# Reading an acidic corner: antibody edits against Csm2

An aspartate followed directly by a glutamate gives this site its character: two negative charges in an exposed loop, close to a glycine-containing loop and a flexible N-terminal stretch. The target is Csm2 from Candidatus Bipolaricaulota, a small subunit of a type III CRISPR complex. The binder is an antibody Fv, with heavy chain HC and light chain LC.

Target sequence: MQRYGQRGQRQTPSLVSDQEIEQIIAGDANKLVEVAERLGQDFAKDGQGVKKLSTSQIRNVFGEVKRLQMKGQFDQQAARELILLKPKLAYQAGRHDETKVPQLAEVLSNAIDRVGSDQRRFEHFVDFFEAILAYHRKHGGK

Starting binder: VH: EVQLVESGGGLVQPGGSLRLSCAASGFTFQYPFYHWVRQSPGKGLEWVARINLVYGITRYADSVKGRFTISADTSKNTAYLQMNSLRAEDTAIYYCSRDGPETYRGLYYWGQGTLVTVSS VL: DIQMTQSPILLSASVGDRVTITCRASQDIESELAWYQQRTNGSPRLLIYSANKLASGVPSRFSGSRSGTDFTLTISSLQPEDEADYYCQQIESGLRTFGAGTKVEIK

Here is the predicted structure of the unmutated complex.
Amino acid sequence: MQRYGQRGQRQTPSLVSDQEIEQIIAGDANKLVEVAERLGQDFAKDGQGVKKLSTSQIRNVFGEVKRLQMKGQFDQQAARELILLKPKLAYQAGRHDETKVPQLAEVLSNAIDRVGSDQRRFEHFVDFFEAILAYHRKHGGK
Amino acid sequence: EVQLVESGGGLVQPGGSLRLSCAASGFTFQYPFYHWVRQSPGKGLEWVARINLVYGITRYADSVKGRFTISADTSKNTAYLQMNSLRAEDTAIYYCSRDGPETYRGLYYWGQGTLVTVSS
Amino acid sequence: DIQMTQSPILLSASVGDRVTITCRASQDIESELAWYQQRTNGSPRLLIYSANKLASGVPSRFSGSRSGTDFTLTISSLQPEDEADYYCQQIESGLRTFGAGTKVEIK
């Protein structure tokens, strides 16, 4: 159980473990679907003073991910551009800190760390991000 | 039982400083915000500041930005408002408040307030 | 920033009357508006959140509605204990701006 304001620790309970994220990025499709639905469902609901996720708040980051996917090859430049999405995620988290955006940003940033320059891992990351948004929509999210 | 108790109010000269405290008890949720809201005598409510305890992100009303600092000590379940360069117009009852449980998007929990008077 | 224009400033009514108080937001805030009651010498009390949802423990004679950027708090049959100040607050942005307030007096 995390405590508010502790230095060097998560301020919120993690909805997904680092091991689950590694399994997903490494290619475990069953884990991907399981975790994406868990996250999508949670992100579609308000929590104590925290507003549910609106996809408009993350749309630009998702658009950049799709642009990288459409290049067809995950080269060194694409890997660099993917890593540079982490500061954009942090910006959105700070801008929308009364929403579920910080939690999504943390998960995505952690997942990006596990992609490196590997084409298949990038494809699994894209699948994961898309699945989260799909399940978010399924559970009433907009 | 959820309670918020403000303290630290008092009389202070213009240009002076004062630190308010908000002691919280009975809260068990993971994403709490603390808000400070003030009310000048015979006037309405004015939102002043809030802190996101999870990420340490703060927001301030333009009227206090640069002069007031909100902070928290989660080990003590206490939020603070450090007020510097106080002016006569900062005279008010200061309330500590928090958002409601689960689906609430309003300030459900309120303390009784602490009076700050800024006068020569 | 979002400005909340609240009216009337003062409303005098009899027990049993239907009372309405309005707030206008300076820009679209969807349904992210709350209403508060504050009795003399009391702390504020949340009445309505999300424009029209009744907070726990609030009597059903209170209701809220939205039309675009115009919001209304209605008391269907004014009771003596409803004599108080009433405030709207936008909760869409992190700055949580209040309206100027409406004093409701019993004749």

Numbering is sequential along each chain. The acidic pair is target D97 and E98; the glycine loop spans D46 to K51. At the start, HC R50 forms salt bridges with D97 and E98, HC R59 pairs with D97, and HC F33 rests against G49 and E98.

Structures and outcomes alike are computed: each effect is a structure prediction model's judgment of the interface, and no experiment has confirmed it.

Each step tests its edits on the best design so far, called the baseline.

## Step 1: HC F29H and HC R105Y

Does the pair HC F29H and HC R105Y impair binding of this binder to the target?

Result: No; predicted binding is left about intact, and the baseline stays as it is.

HC F29, in CDR-H1, only grazes target Q48, and H29 finds no lasting partner. HC R105, in CDR-H3, lies against K51 and forms a salt bridge with E98. Y105 gives up that charge pair, but hydrogen-bonds to D46 and touches D46 and K51. The new polar and aromatic contacts plausibly offset the lost charge.

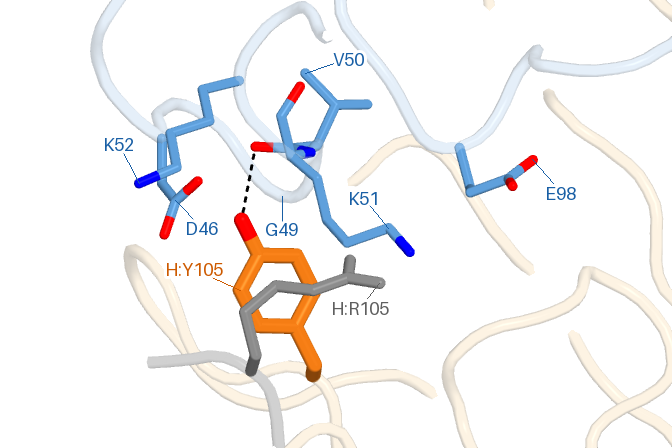
Close-up of HC R105Y, old side chain gray and new one orange, with target D46, G49, V50, K51, K52 and E98 in blue. The close-ups each come from a single predicted structure, whose polar contacts are dashed; the text goes by what most predictions agree on, which may be fewer bonds.

## Step 2: HC V54N and HC E102G

Does the variant with HC V54N and HC E102G represent an improvement in binding to the target?

Result: Yes, a predicted improvement; both edits join the baseline.

HC V54, in CDR-H2, sits against target T12, while N54 merely brushes Q11 and T12. HC E102, in CDR-H3, has no partner; G102 forms a backbone-to-backbone hydrogen bond with Q48, and neighboring HC T103 now meets D46. These added H3 contacts may explain the gain, though the two edits are not tested apart.

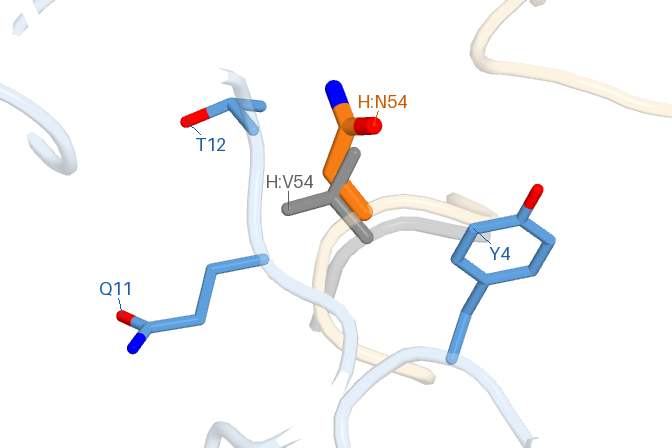
Close-up of HC V54N with target Y4, Q11 and T12.

## Step 3: HC R105M and LC I91G

Classify the effect of HC R105M with LC I91G on binding to the target as increased, decreased, or unchanged.

Result: Decreased, by prediction; the baseline is kept.

HC R105 rests on target G49 and K51, but M105 reaches nothing. LC I91, in CDR-L3, skims E98, and G91 does not. The binder also resettles: HC F33 leaves G49, HC R50 loses its salt bridge with E98, and HC T103 leaves D46. LC E32 gains a salt bridge with K51. The lost charge pairing at E98 is a likely part of the cost.

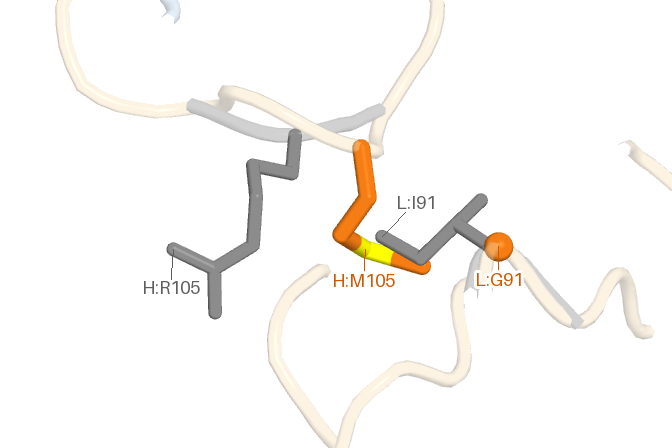
HC R105M and LC I91G, with the old binder laid onto the new pose and no target residue close enough to be drawn.

## Step 4: LC E92D and LC G94Y

Does the pair LC E92D and LC G94Y impair binding of this binder to the target?

Result: No; binding is predicted to stay about the same, and the baseline does not change.

Both residues sit in CDR-L3. LC D92 keeps the salt bridge that E92 makes with target K51, and Y94 only skims E98, just as G94 does. Retaining the negative charge at 92 fits the flat outcome. Elsewhere the contacts trade places: HC N54 gains a hydrogen bond to T12, while HC R105 replaces HC T103 against D46.

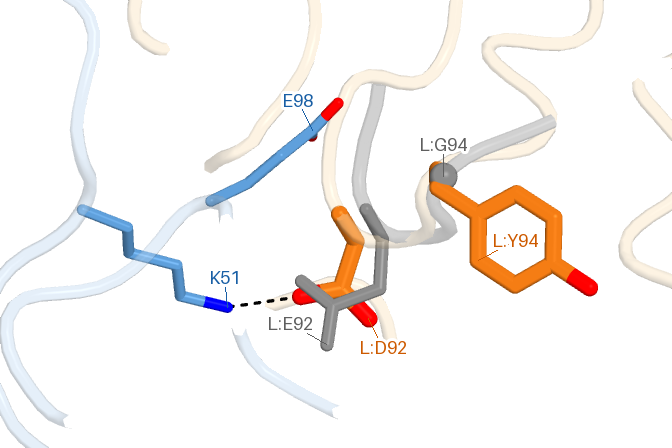
Close-up of LC E92D and LC G94Y with target K51 and E98.

## Step 5: HC N52R and LC R96Y

Does the variant with HC N52R and LC R96Y represent an improvement in binding to the target?

Result: No, a predicted regression; the edits are dropped.

HC N52, in CDR-H2, hydrogen-bonds to both the backbone and side chain of target D97. R52 keeps only the backbone bond there, adding others to the T99 backbone and to Q103, plus contact with V50. LC R96, in CDR-L3, trades a salt bridge with E98 for Y96's faint touch. HC R50 loses its E98 salt bridge too, so E98 probably suffers from having fewer positive partners.

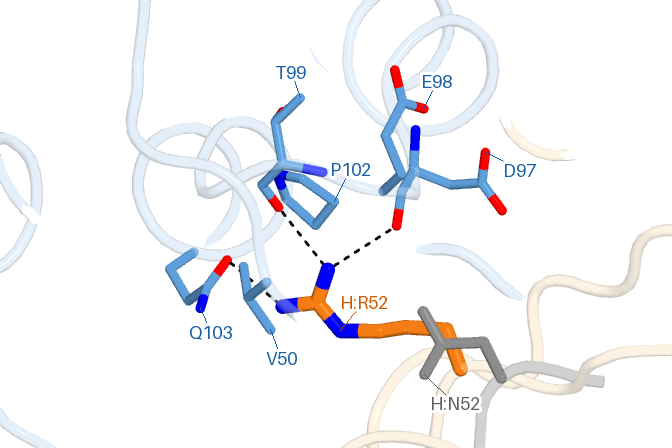
Close-up of HC N52R with target V50, D97, E98, T99, P102 and Q103.

## Step 6: HC G56Y and HC R105K

Classify the effect of HC G56Y with HC R105K on binding to the target as increased, decreased, or unchanged.

Result: Decreased, by prediction; the baseline holds.

HC G56, in CDR-H2, lightly meets target Y4 and G5; Y56 lies against Q6 instead. HC K105 stays on G49 and gains a salt bridge with E98, but leaves K51. The binder moves somewhat as a whole. These contacts do not explain the loss.

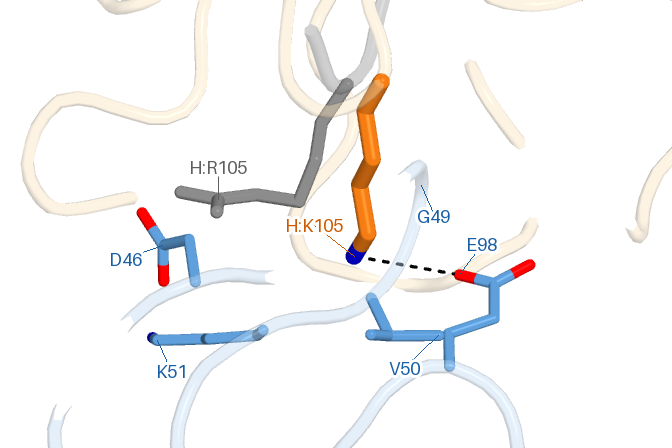
Close-up of HC R105K with target D46, G49, V50, K51 and E98.

## Step 7: HC T103Q and HC R105Y

Does the pair HC T103Q and HC R105Y impair binding of this binder to the target?

Result: Yes, binding is predicted to be impaired; neither edit is carried forward.

HC T103 rests on target D46, whereas Q103 just grazes it. HC Y105 covers D46, G49 and K51, one residue more than R105 does, and HC N54 gains a hydrogen bond to T12. Against this, HC F33 loses G49, and that missing aromatic contact may be part of the cost.

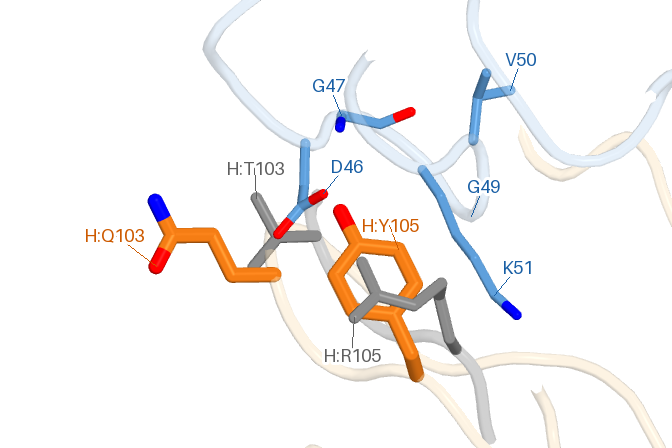
Close-up of HC R105Y and HC T103Q with target D46, G47, G49, V50 and K51.

## Step 8: HC T103D and LC G94S

Does the variant with HC T103D and LC G94S represent an improvement in binding to the target?

Result: Yes, a predicted improvement; both edits enter the baseline.

HC D103 has only slight contact with target D46 and G47, so its own contacts do not account for the gain. LC S94 now rests against E98. Farther off, HC N54 hydrogen-bonds to the side chain and backbone of T12, and the backbone of HC G56 bonds to Y4. Those extra polar links plausibly contribute.

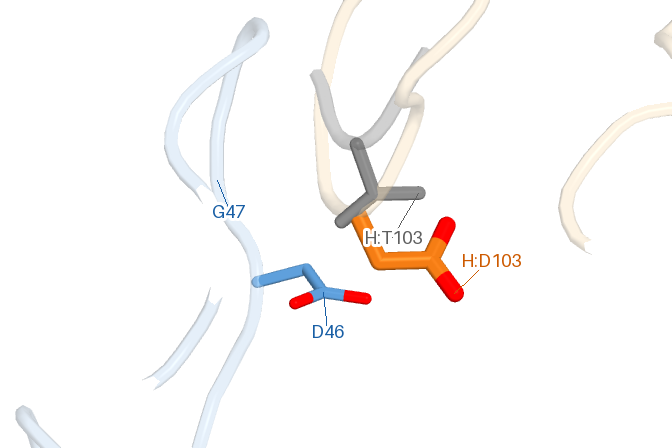
Close-up of HC T103D with target D46 and G47.

## Step 9: HC R50K and HC D99R

Classify the effect of HC R50K with HC D99R on binding to the target as increased, decreased, or unchanged.

Result: Decreased, and by a large margin in the prediction; the baseline remains.

HC K50 keeps both salt bridges, to target D97 and E98. In CDR-H3, D99 touches G49; R99 also does so, bonds to its backbone and pairs with E98. Yet the binder shifts, HC R59 loses its salt bridge with D97, and HC F33 leaves G49. Those losses probably outweigh the new charge pair.

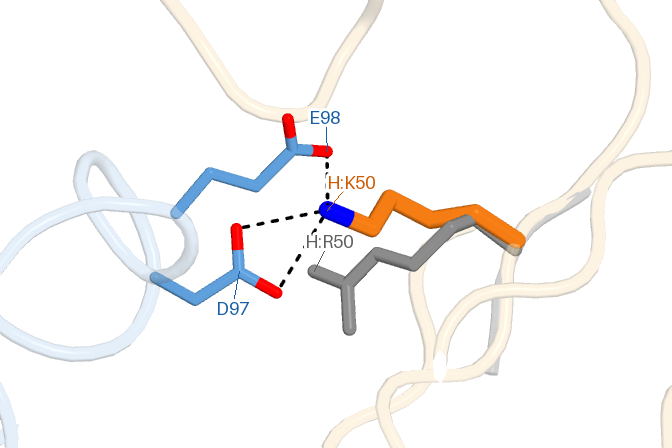
HC R50K with target D97 and E98, the old binder laid onto the new pose.

## Step 10: HC F33R and HC Y55K

Does the pair HC F33R and HC Y55K impair binding of this binder to the target?

Result: Yes, predicted binding is badly impaired; the baseline stands.

HC F33 covers target G49, V50 and E98. R33 gains a salt bridge with E98 and a bond to the G49 backbone, but leaves V50. HC Y55, in CDR-H2, sits on P102; K55 only brushes Y4 and Q11. HC N54 also loses T12. Swapping two aromatic surfaces for charged chains likely costs more than the salt bridge returns.

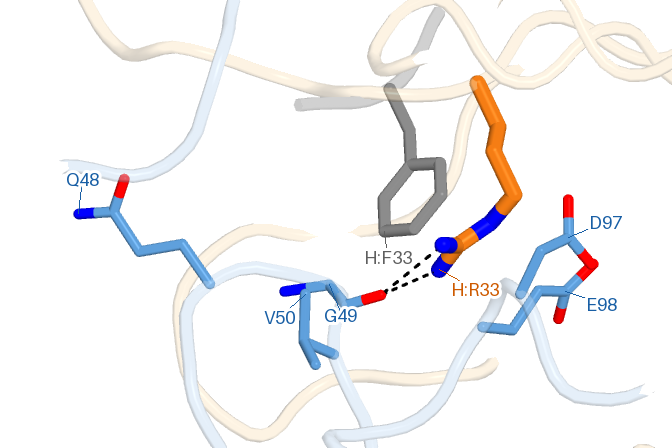
Close-up of HC F33R with target Q48, G49, V50, D97 and E98.

## Step 11: HC R59F and HC G100M

Does the variant with HC R59F and HC G100M represent an improvement in binding to the target?

Result: No, a large predicted regression; the edits are set aside.

HC R59, in CDR-H2, forms a salt bridge with target D97 and a hydrogen bond to the G94 backbone. F59 merely skims that area, and being uncharged, it cannot replace the salt bridge, a likely part of the cost. HC G100, in CDR-H3, grazes Q48; M100 touches nothing. HC D99 and HC Y104 also lose G49.

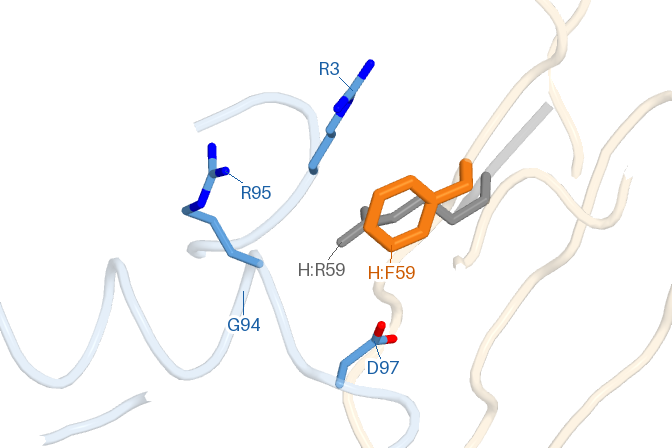
Close-up of HC R59F with target R3, G94, R95 and D97.

## Step 12: HC R105M and LC I91G

Classify the effect of HC R105M with LC I91G, now on the current baseline, as increased, decreased, or unchanged binding to the target.

Result: Increased, by prediction; both edits are carried forward.

This is the pair from step 3, but the baseline now holds HC D103 and LC S94. Here HC M105 does reach the target, covering D46, G47, G49, V50 and K51, while LC G91 grazes K51. HC R59 adds a bond to the R95 backbone. HC R50 loses its salt bridge with E98. An uncharged, flexible side chain plausibly suits the mixed charges of D46 and K51, provided the surrounding loops let it settle there.

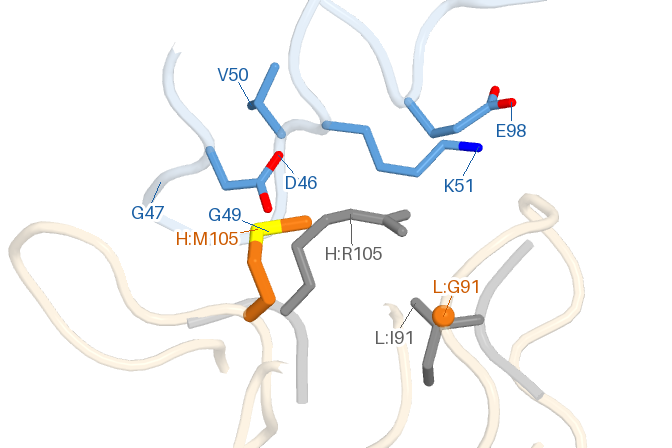
Close-up of HC R105M and LC I91G with target D46, G47, G49, V50, K51 and E98.

## Step 13: HC F33Q and HC R59S

Does the pair HC F33Q and HC R59S impair binding of this binder to the target?

Result: Yes, with a large predicted loss; the baseline is unchanged.

HC F33 rests on target G49 and V50; HC R59 pairs with D97 and bonds to the G94 and R95 backbones. With Q33 and S59, the model cannot place the binder reliably, so no new contacts can be read. Losing an aromatic ring and a positive charge together is a plausible cause.

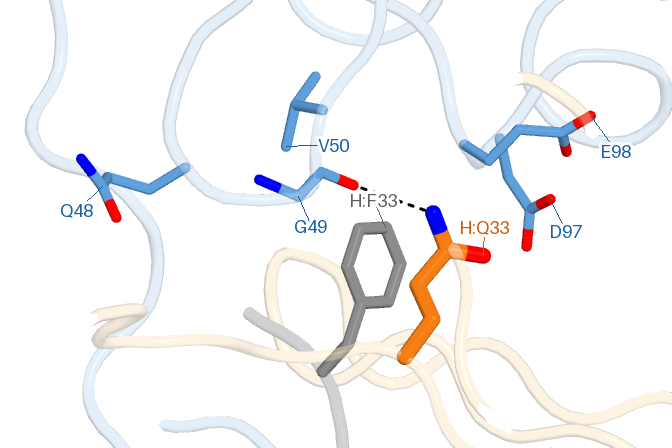
Close-up of HC F33Q with target Q48, G49, V50, D97 and E98.

## Step 14: HC P32N and HC G100L

Does the variant with HC P32N and HC G100L represent an improvement in binding to the target?

Result: No, a large predicted regression; the baseline is retained.

HC P32, in CDR-H1, lightly touches target Q48 and V50, and HC G100 touches Q48; N32 and L100 touch nothing. The binder moves, taking HC F33 off G49 and HC D99 off Q48 and G49. HC Y31 gains Q11, T12 and P13. The lost grip on the glycine loop probably matters more than those gains.

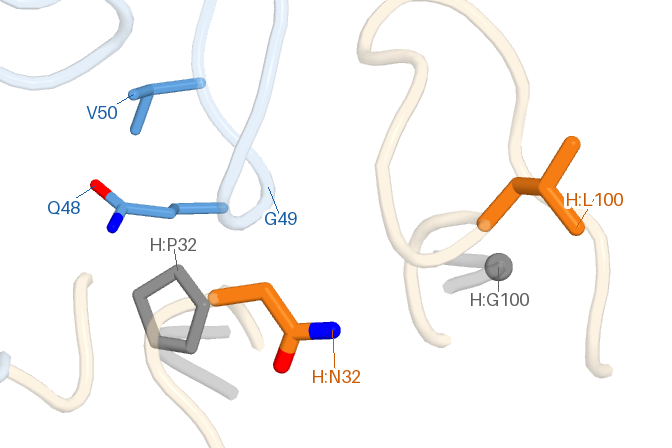
Close-up of HC P32N and HC G100L with target Q48, G49 and V50.

## Step 15: HC Y31N and HC M105T

Classify the effect of HC Y31N with HC M105T on binding to the target as increased, decreased, or unchanged.

Result: Decreased, again by a large predicted margin; the edits are not kept.

HC Y31, in CDR-H1, rests on target Q48, which N31 only brushes. HC M105 spans five residues from D46 to K51, while T105 keeps D46 alone. LC R96 also loses its bond to the G49 backbone. The smaller side chains likely leave the glycine loop poorly covered.

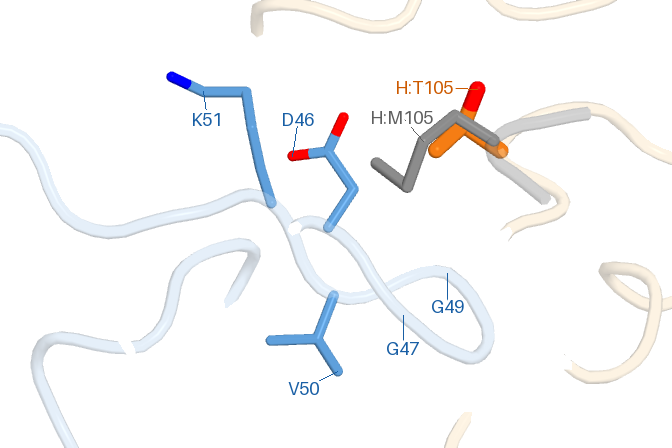
Close-up of HC M105T with target D46, G47, G49, V50 and K51.

## The best design

The best design is the baseline set at step 12, predicted to be far better than the start. It carries HC V54N, E102G, T103D and R105M, with LC I91G and G94S.

Final binder: VH: EVQLVESGGGLVQPGGSLRLSCAASGFTFQYPFYHWVRQSPGKGLEWVARINLNYGITRYADSVKGRFTISADTSKNTAYLQMNSLRAEDTAIYYCSRDGPGDYMGLYYWGQGTLVTVSS VL: DIQMTQSPILLSASVGDRVTITCRASQDIESELAWYQQRTNGSPRLLIYSANKLASGVPSRFSGSRSGTDFTLTISSLQPEDEADYYCQQGESSLRTFGAGTKVEIK

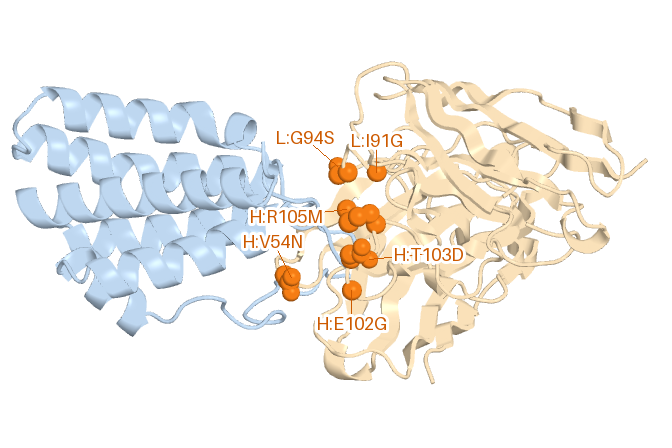
The whole final complex, target pale blue and binder pale orange, with side chains that differ from the start as orange spheres.

## What this target wants from a binder

The predictions favor positive charge facing target D97. HC R59 supplies it, and both edits that remove that charge come with large losses, though each has a companion edit. HC R50 also pairs with D97, and HC N52 adds hydrogen bonds there.

Against target G49 and V50, they favor an aromatic residue at HC 33: arginine and glutamine both accompany large losses, again in pairs. HC Y55 on P102 and HC Y31 on Q48 look worth keeping for similar reasons.

HC 105 depends on its surroundings. Methionine loses in one baseline and wins in another, so an edit that fails once may merit a retry after its neighbors change. In the final setting it spans the glycine loop, and threonine appears too small.

On the light chain, a negative charge at 92 suits target K51. LC E32 touches K51 too, but lies near the like-charged D46, a possible remaining weakness.

The predictions advise against adding charge merely to gain a salt bridge with E98, or disturbing H1 and H3 residues whose own contacts look slight. Most edits here are tested in pairs, so these lessons are leads, not proofs.